# Mutating a nanobody against a bacterial YjdM protein

The target is the bacterial Protein YjdM C-terminal domain-containing protein.

Target sequence: MAVVDVNGVELQSGDNIVVIKDLKLKGSKNSVKQGTKAKIRLTKNENEVECKLDKLGTVVLKTEFIRKA

Starting nanobody, numbered sequentially: QVQLQESGGGLVQPGGSLRLSCAASGFTSDGTVMSWVRQAPGEGREWVSDINDYDDYPFYADSVKGRFTIARDNVKNTLYLLMDSLKSDDTAVYYCARRDRITVDDGGRFDHWGQGTQVTVSS

Co-folded model of the target and the binder:
Amino acid sequence: MAVVDVNGVELQSGDNIVVIKDLKLKGSKNSVKQGTKAKIRLTKNENEVECKLDKLGTVVLKTEFIRKA
Amino acid sequence: QVQLQESGGGLVQPGGSLRLSCAASGFTSDGTVMSWVRQAPGEGREWVSDINDYDDYPFYADSVKGRFTIARDNVKNTLYLLMDSLKSDDTAVYYCARRDRITVDDGGRFDHWGQGTQVTVSS
Repeated sequence: MAVVDVNGVELQSGDNIVVIKDLKLKGSKNSVKQGTKAKIRLTKNENEVECKLDKLGTVVLKTEFIRKA
Repeated sequence: QVQLQESGGGLVQPGGSLRLSCAASGFTSDGTVMSWVRQAPGEGREWVSDINDYDDYPFYADSVKGRFTIARDNVKNTLYLLMDSLKSDDTAVYYCARRDRITVDDGGRFDHWGQGTQVTVSS
């Protein structure tokens, strides 16, 4: 199983990524803006990664919305 | 049905250490993430740490990074938080919680919380 970013570039836990569009977070008044950098880790779901956001903790992002930095 | 039980809290001096445990029952690990969250008196809940179910990669809040260590035992369905170099600011009730789902899609938001274990850091 390979987890890849929007461009098909392979991702690993500990990689840094850039969010490629503005995203609204369900259940929160917060959003993630295009250009946000974050460290990621993998899950068992190849279409998702988890990223750490200050104060919110761990947020799930779809790989189609991120690019390896 | 998920049941979460924290233990290991107590009174400790500044600079001291504690190990918290969270026993989970009702679910086995299936790609879900369990988190440590704390709440100091009169304050909101603060995410502390969690660990993924893929390669055991931890995340830590900046306020605890370098002092706390999270670990998971999937055979026992138990999550641990080793707290070192404790400060008065760490005084709080510590909860383990099944992941707060903060997503960009229409995924459901289902949270399970334990009862909490009190950690008090005082001289």

All structures and binding effects here come from computation, not measurement.

## CDR2 and the target strand around Arg41

Round 1 changes the binder's Tyr54 to Lys, and the variant is predicted to bind more loosely than the starting design. Tyr54, in CDR2, rests against the target's Met1, Leu42, Thr43 and Lys44. Lysine keeps all but Met1, while the binder's Asp105 loses its salt bridge to target Lys62. A positive charge beside Lys44 may be a poor substitute for an aromatic ring.

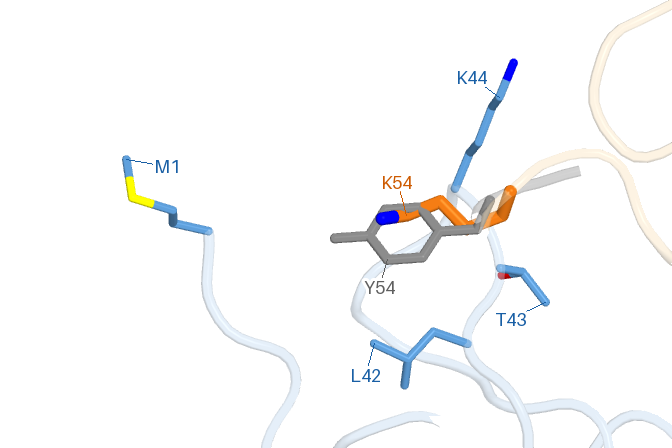
Tyr54 to Lys, with the old side chain gray, the new one orange, and target Met1, Leu42, Thr43 and Lys44 blue. These views use one predicted model apiece and draw its polar contacts as dashes; some don't hold up in repeat predictions, and the text doesn't count them.

In round 2, with Asn52 to Glu, predicted recognition of the target is far poorer. Asn52 lies against target Arg41 and hydrogen-bonds to the backbone of Leu42. The variant cannot be placed reliably, but glutamate is longer and lacks the amide's hydrogen-bond donor, which may explain the loss.

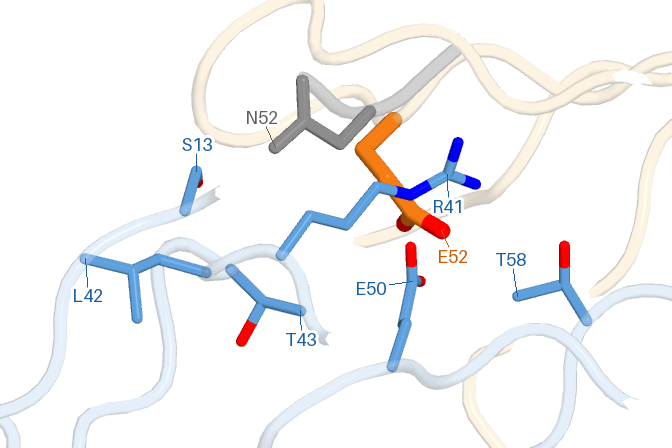
Asn52 to Glu, overlaid on the earlier pose near target Arg41, Leu42 and Glu50.

Round 3 combines Asp50 to Leu, Asp55 to Asn and Arg109 to Tyr. Against the best design so far, modelled binding is much weaker. Asp50 forms a salt bridge and a backbone hydrogen bond with target Arg41, and also hydrogen-bonds to Thr58. Asp55 bonds to target Ser13, while Arg109 in CDR3 only grazes target Gly27. The lost charge at position 50 is a plausible cause, though the mutations are not separated and the variant's pose is uncertain.

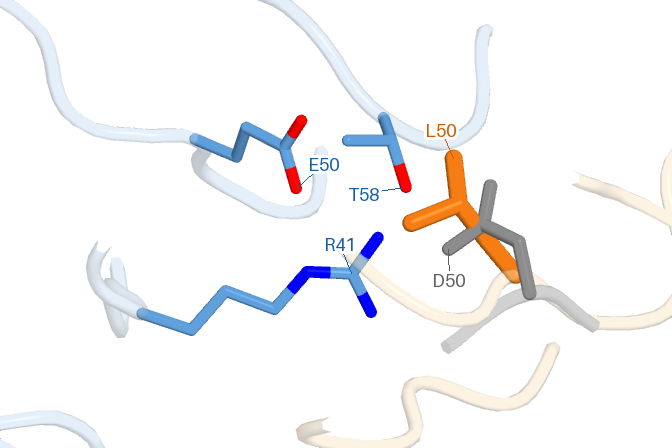
Asp50 to Leu, overlaid on the earlier pose near target Arg41, Glu50 and Thr58.

The expected effect of Asn52 to Leu, in round 4, is that binding gets far weaker. No dependable pose emerges. Leucine is close to asparagine in size but has no polar group, so this result and the glutamate one both suggest that the amide's bond to the target backbone matters.

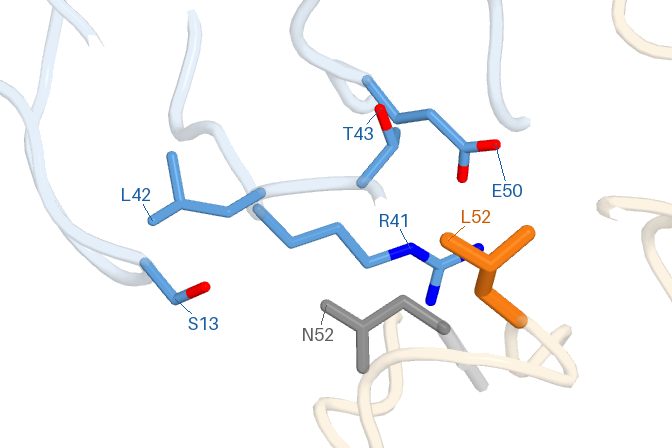
Asn52 to Leu near target Arg41, Leu42 and Glu50.

Round 5 tries Asp50 to Pro. Of this variant and the best design so far, the latter is by far the better predicted binder. The variant has no trustworthy pose. Proline lacks both a negative charge and a backbone NH, and it may distort the strand, so it probably cannot hold target Arg41 as aspartate does.

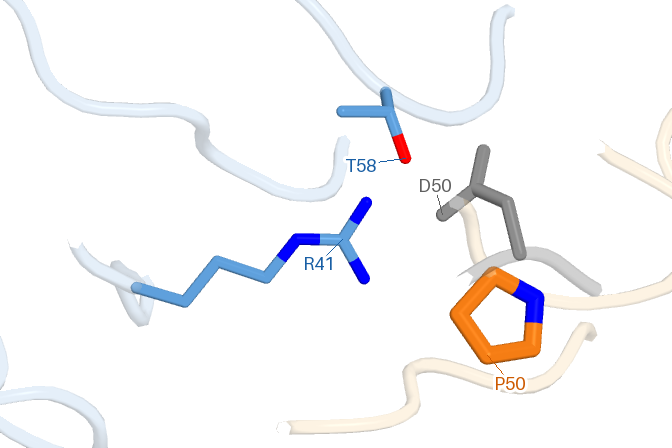
Asp50 to Pro, overlaid on the earlier pose near target Arg41 and Thr58.

## The CDR2 aromatics and the CDR3 loop

Round 6 makes Tyr57 to Gly, Asp106 to Glu and Arg109 to Ile, and the binder is predicted to be much looser than the best design so far. Tyr57 covers the target's Ser13, Gly14 and Arg41, with a backbone hydrogen bond to Arg41, and Asp106 pairs with target Lys26. Glycine removes the ring and frees the backbone, which could be costly, but with three mutations and no reliable pose the cause stays open.

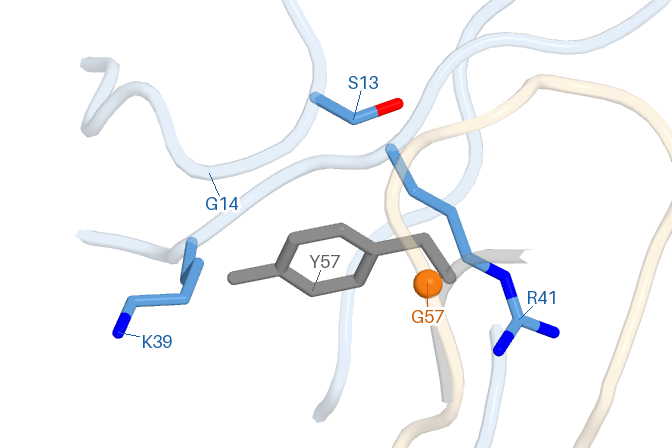
Tyr57 to Gly, overlaid on the earlier pose near target Ser13, Gly14 and Arg41.

In round 7, with Phe59 to Ala, Asp100 to Glu and Asp105 to Ile, computed recognition is far poorer. Phe59 sits among the target's Lys39, Ile40, Arg41, Cys51, Lys52 and Thr58, a surface alanine is too small to cover. Isoleucine cannot replace Asp105's salt bridge to target Lys62, and Asp100 has no lasting contact. The variant's placement is unresolved, and any of these mutations may contribute.

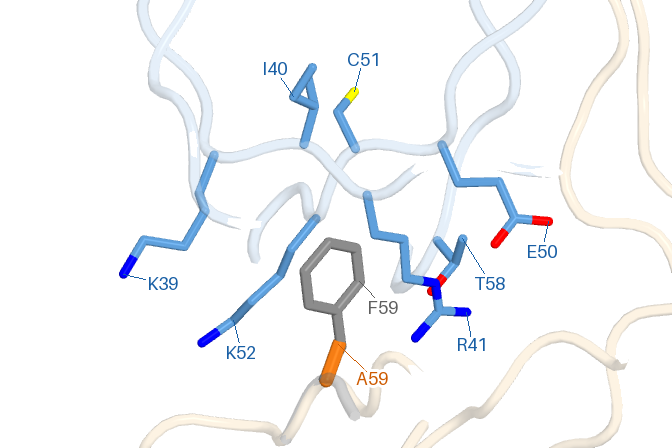
Phe59 to Ala, overlaid on the earlier pose near target Lys39, Arg41, Lys52 and Thr58.

Round 8 sets Thr103 to Ile against the best design so far, and predicted binding is about equivalent. Thr103, in CDR3, touches target Val60 and shares a backbone hydrogen bond with Lys26. Isoleucine leans on target Lys62 instead, apparently an even trade.

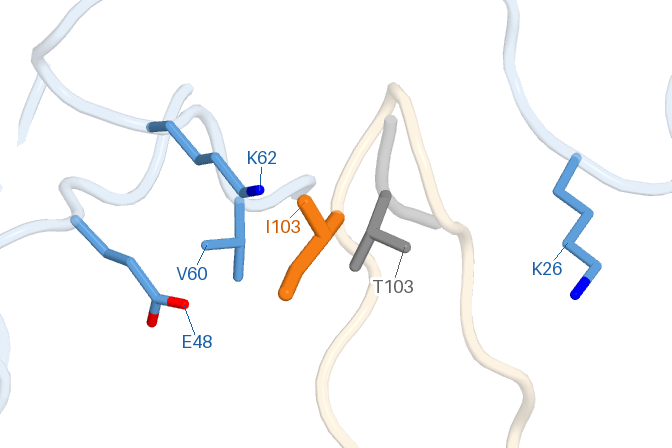
Thr103 to Ile near target Lys26, Val60 and Lys62.

Asp105 to Glu, in round 9, is expected to make binding neither stronger nor weaker. The longer acid gives up the salt bridge to target Lys62 and settles against Lys26, adding a hydrogen bond between the backbones. This stretch of CDR3 seems to have several comparable ways to meet the target.

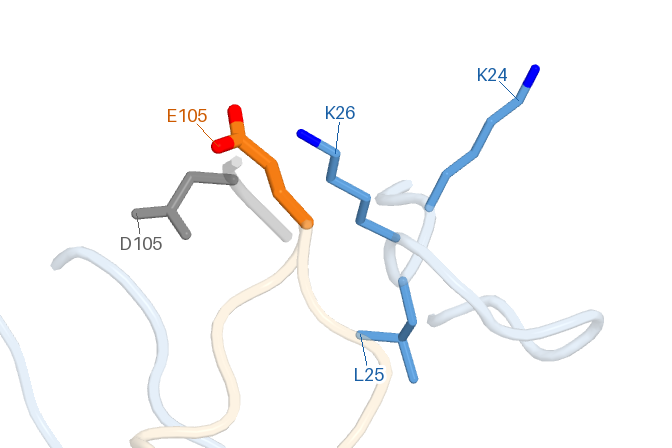
Asp105 to Glu near target Lys24, Leu25 and Lys26, with the old binder overlaid on the new pose.

Round 10 brings Asp50 to Gln, Asn52 to Tyr and Phe59 to Gln. Between this variant and the best design so far, the prediction strongly favors the latter. All three original residues touch target Arg41, and the variant finds no convincing pose. Lost charge, added bulk and a missing ring could each play a part.

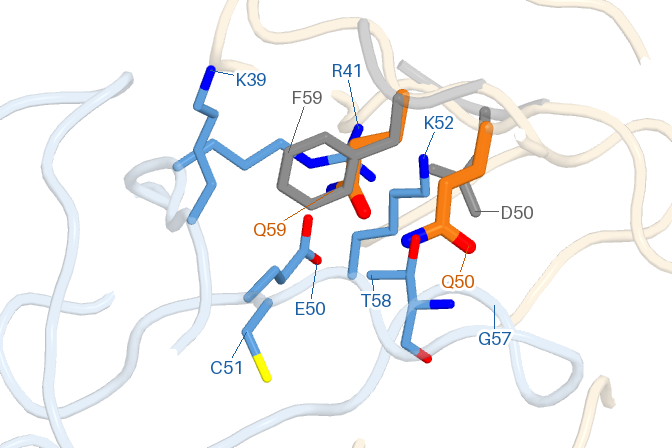
Phe59 to Gln and Asp50 to Gln, overlaid on the earlier pose near target Arg41, Lys52 and Thr58.

Round 11 changes Asp106 to Val, and the binder is predicted to be tighter than the best design so far, which until now has been the starting sequence. The salt bridge to target Lys26 gives way to packing against Leu25. Exposed salt bridges often contribute little because water competes for both charges, so covering a leucine may be worth more. Val106 is carried forward.

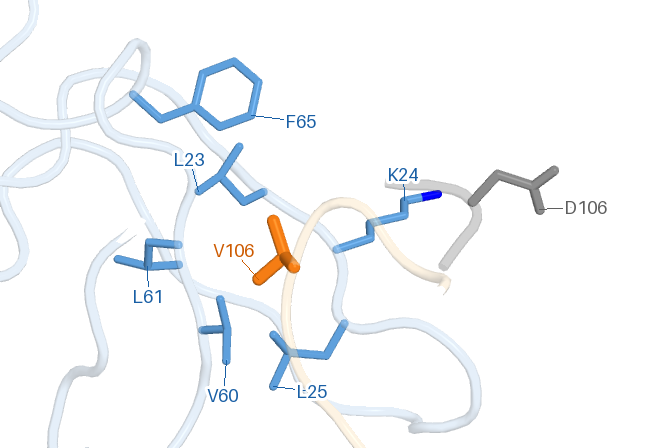
Asp106 to Val near target Leu23, Leu25 and Leu61, with the old binder overlaid on the new pose.

## CDR1 and the edges of the interface

In round 12, with Tyr54 to Asn, predicted recognition is poorer than in the Val106 design. Like lysine earlier, asparagine keeps the target's Leu42, Thr43 and Lys44 but loses Met1. Since a neutral replacement also falls short, the ring's broad surface is a likelier explanation than charge alone.

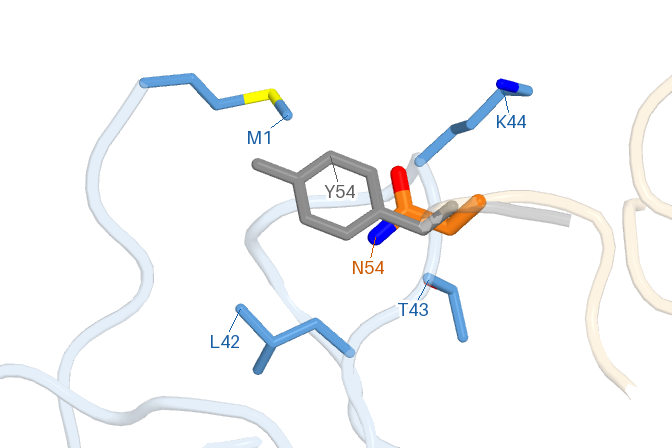
Tyr54 to Asn near target Met1, Leu42, Thr43 and Lys44.

Round 13 compares Val33 to Leu with the best design so far, and modelled binding is roughly equivalent. Val33, in CDR1, hardly reaches the target's Arg41 and Glu50, whereas leucine rests on Thr58. The binder's Asn52 gains packing and a hydrogen bond with target Glu50, while Tyr54 loses target Met1. The mutation is not kept.

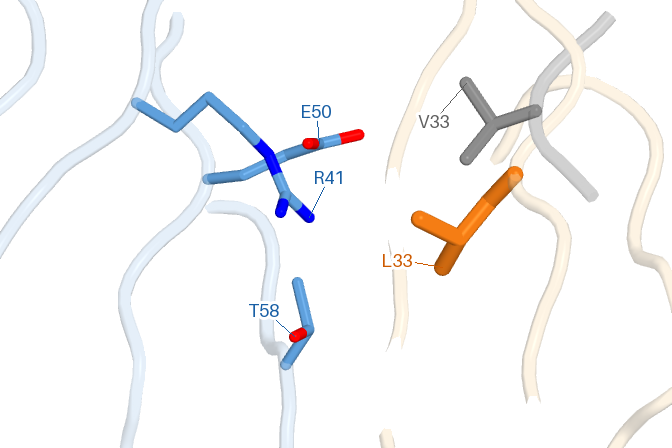
Val33 to Leu near target Arg41, Glu50 and Thr58.

Round 14 joins Val33 to Leu with Asp55 to Gln and Val104 to Asp, and the expected effect is stronger binding. Leu33 meets target Glu50 and Thr58, and Gln55 preserves the hydrogen bond to target Ser13. Val104 by now rests on target Lys26, while its replacement only brushes Lys26 and Lys62, where a negative charge may be welcome.

Elsewhere, the binder's Asp50 gains packing on target Thr58, Asn52 shifts from target Arg41 to Glu50, and Tyr54 leaves target Met1. Leu33 alone makes little difference, so the gain presumably needs at least one of the other mutations. All three are carried forward.

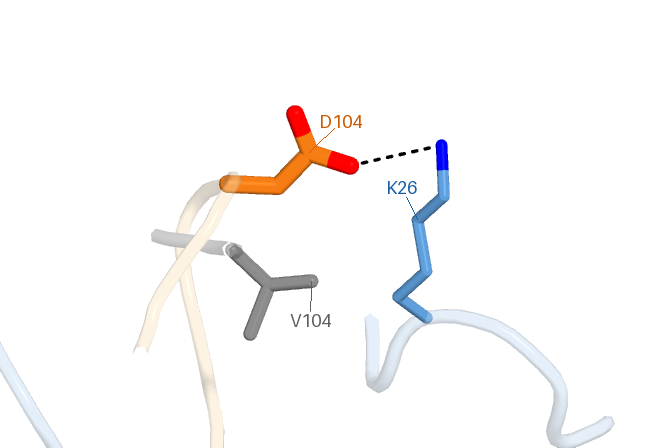
Val104 to Asp near target Lys26.

Round 15 tries Tyr54 to Arg, Asp105 to Ser and Gly108 to Ile. Of the two designs, the best so far is much the better predicted binder. Arg54 keeps target Leu42 and Thr43 but loses Lys44, perhaps through repulsion. Asp105 now lies against target Leu23 and Phe65, whereas serine only skims Lys26 and Val60. Ile108, like glycine, scarcely meets the target. The binder's Gln55 also loses its bond to target Ser13, and no single mutation can be blamed.

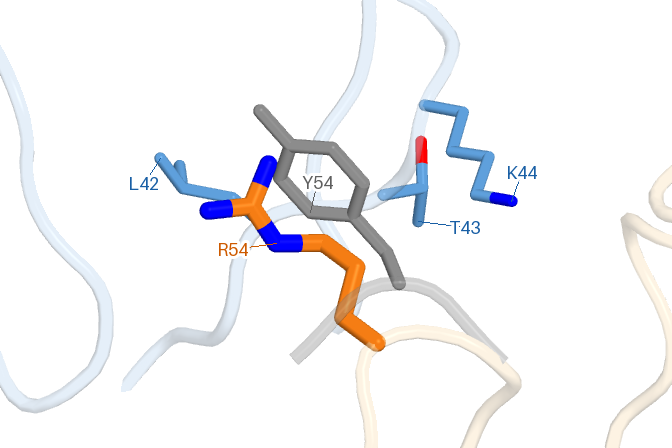
Tyr54 to Arg near target Leu42, Thr43 and Lys44.

## Aspartates across the three loops

Round 16 changes Asp105 to Tyr, and the binder is predicted to be on par with the best design so far. Tyrosine contacts target Lys24 in place of Leu23 and Phe65. The binder's Leu33 and Asn52 lose target Glu50, with Asn52 returning to target Arg41. These changes appear to balance, and Asp105 stays.

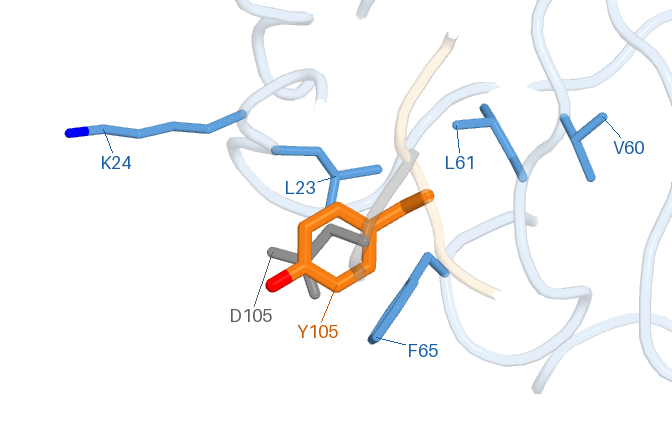
Asp105 to Tyr near target Leu23, Lys24 and Phe65.

In round 17, with Asp30 to Trp, Asp50 to Glu and Asp53 to Tyr, computed recognition is far poorer. Asp30 and Asp53 both form salt bridges with target Lys44, which aromatics cannot supply. Glu50 keeps its charge but may be too long to fit between target Arg41 and Thr58. No reliable pose is available to test either idea.

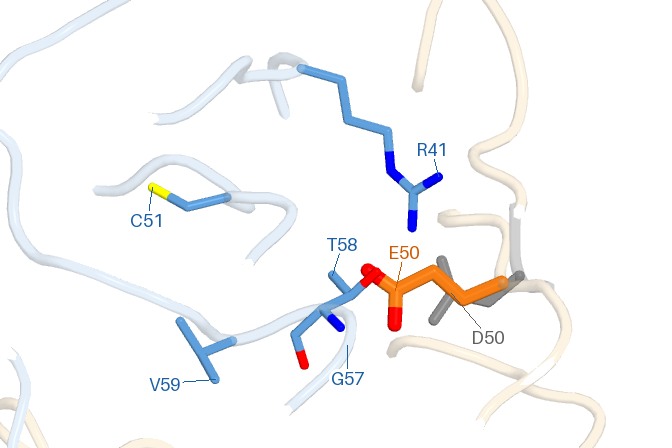
Asp50 to Glu, overlaid on the earlier pose near target Arg41 and Thr58.

Round 18 takes Asp53 to Tyr alone, and against the best design so far its predicted binding is about equivalent. The salt bridge to target Lys44 goes and tyrosine finds no steady partner, while the binder's Asn52 regains target Arg41. That bridge seems dispensable, so the previous round's loss probably involves position 30 or 50. Asp53 stays.

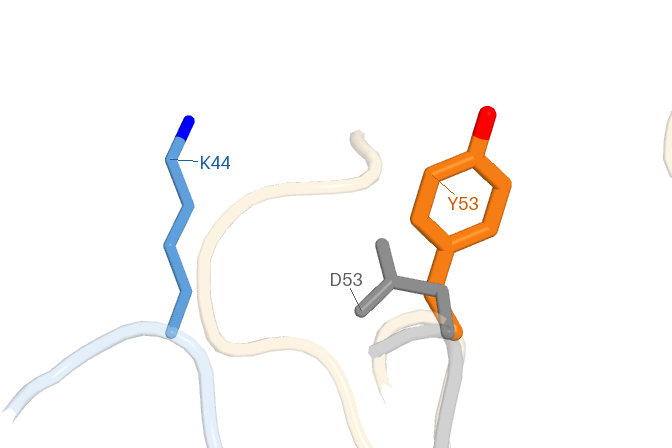
Asp53 to Tyr near target Lys44.

## The interface as a whole

The best design overall comes from round 14 and carries Val33 to Leu, Asp55 to Gln, Val104 to Asp and Asp106 to Val. It is predicted to bind far better than the start, with moderate confidence in the modelled interface.

Final sequence: QVQLQESGGGLVQPGGSLRLSCAASGFTSDGTLMSWVRQAPGEGREWVSDINDYQDYPFYADSVKGRFTIARDNVKNTLYLLMDSLKSDDTAVYYCARRDRITDDVGGRFDHWGQGTQVTVSS

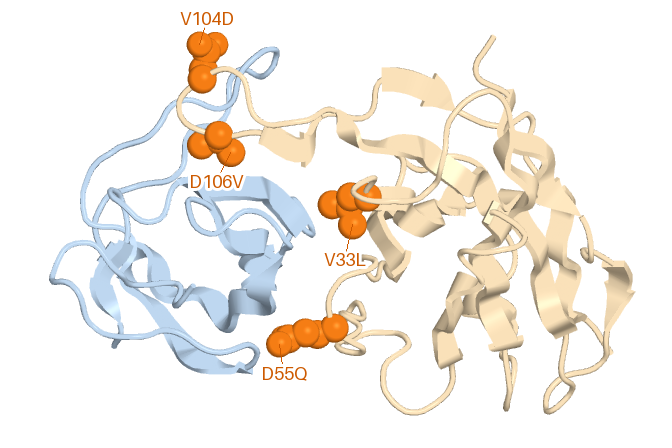
The final complex, with the target pale blue, the binder pale orange and the side chains that differ from the start as orange spheres.

The predictions favor a binder that holds the target strand around Arg41 with short polar side chains, Asp50 and Asn52, and has a ring at position 54 against target Leu42 through Lys44. Tyr57 and Phe59 add broad aromatic contact, although they are changed only alongside other mutations. In CDR3, the predictions prefer hydrophobic valine to aspartate at position 106. In the final model it nestles among the target's Leu23, Lys24, Leu25, Val59 and Leu61, while the binder's Gly107 pairs with the backbone of target Val60.

Leu33, Gln55 and Asp104 are favored as a set, and binder positions 53, 103 and 105 tolerate the single mutations tried. The predictions argue against replacing Asp50 or Asn52, putting a positive or small polar side chain at position 54, and, less certainly, stripping the rings from positions 57 and 59.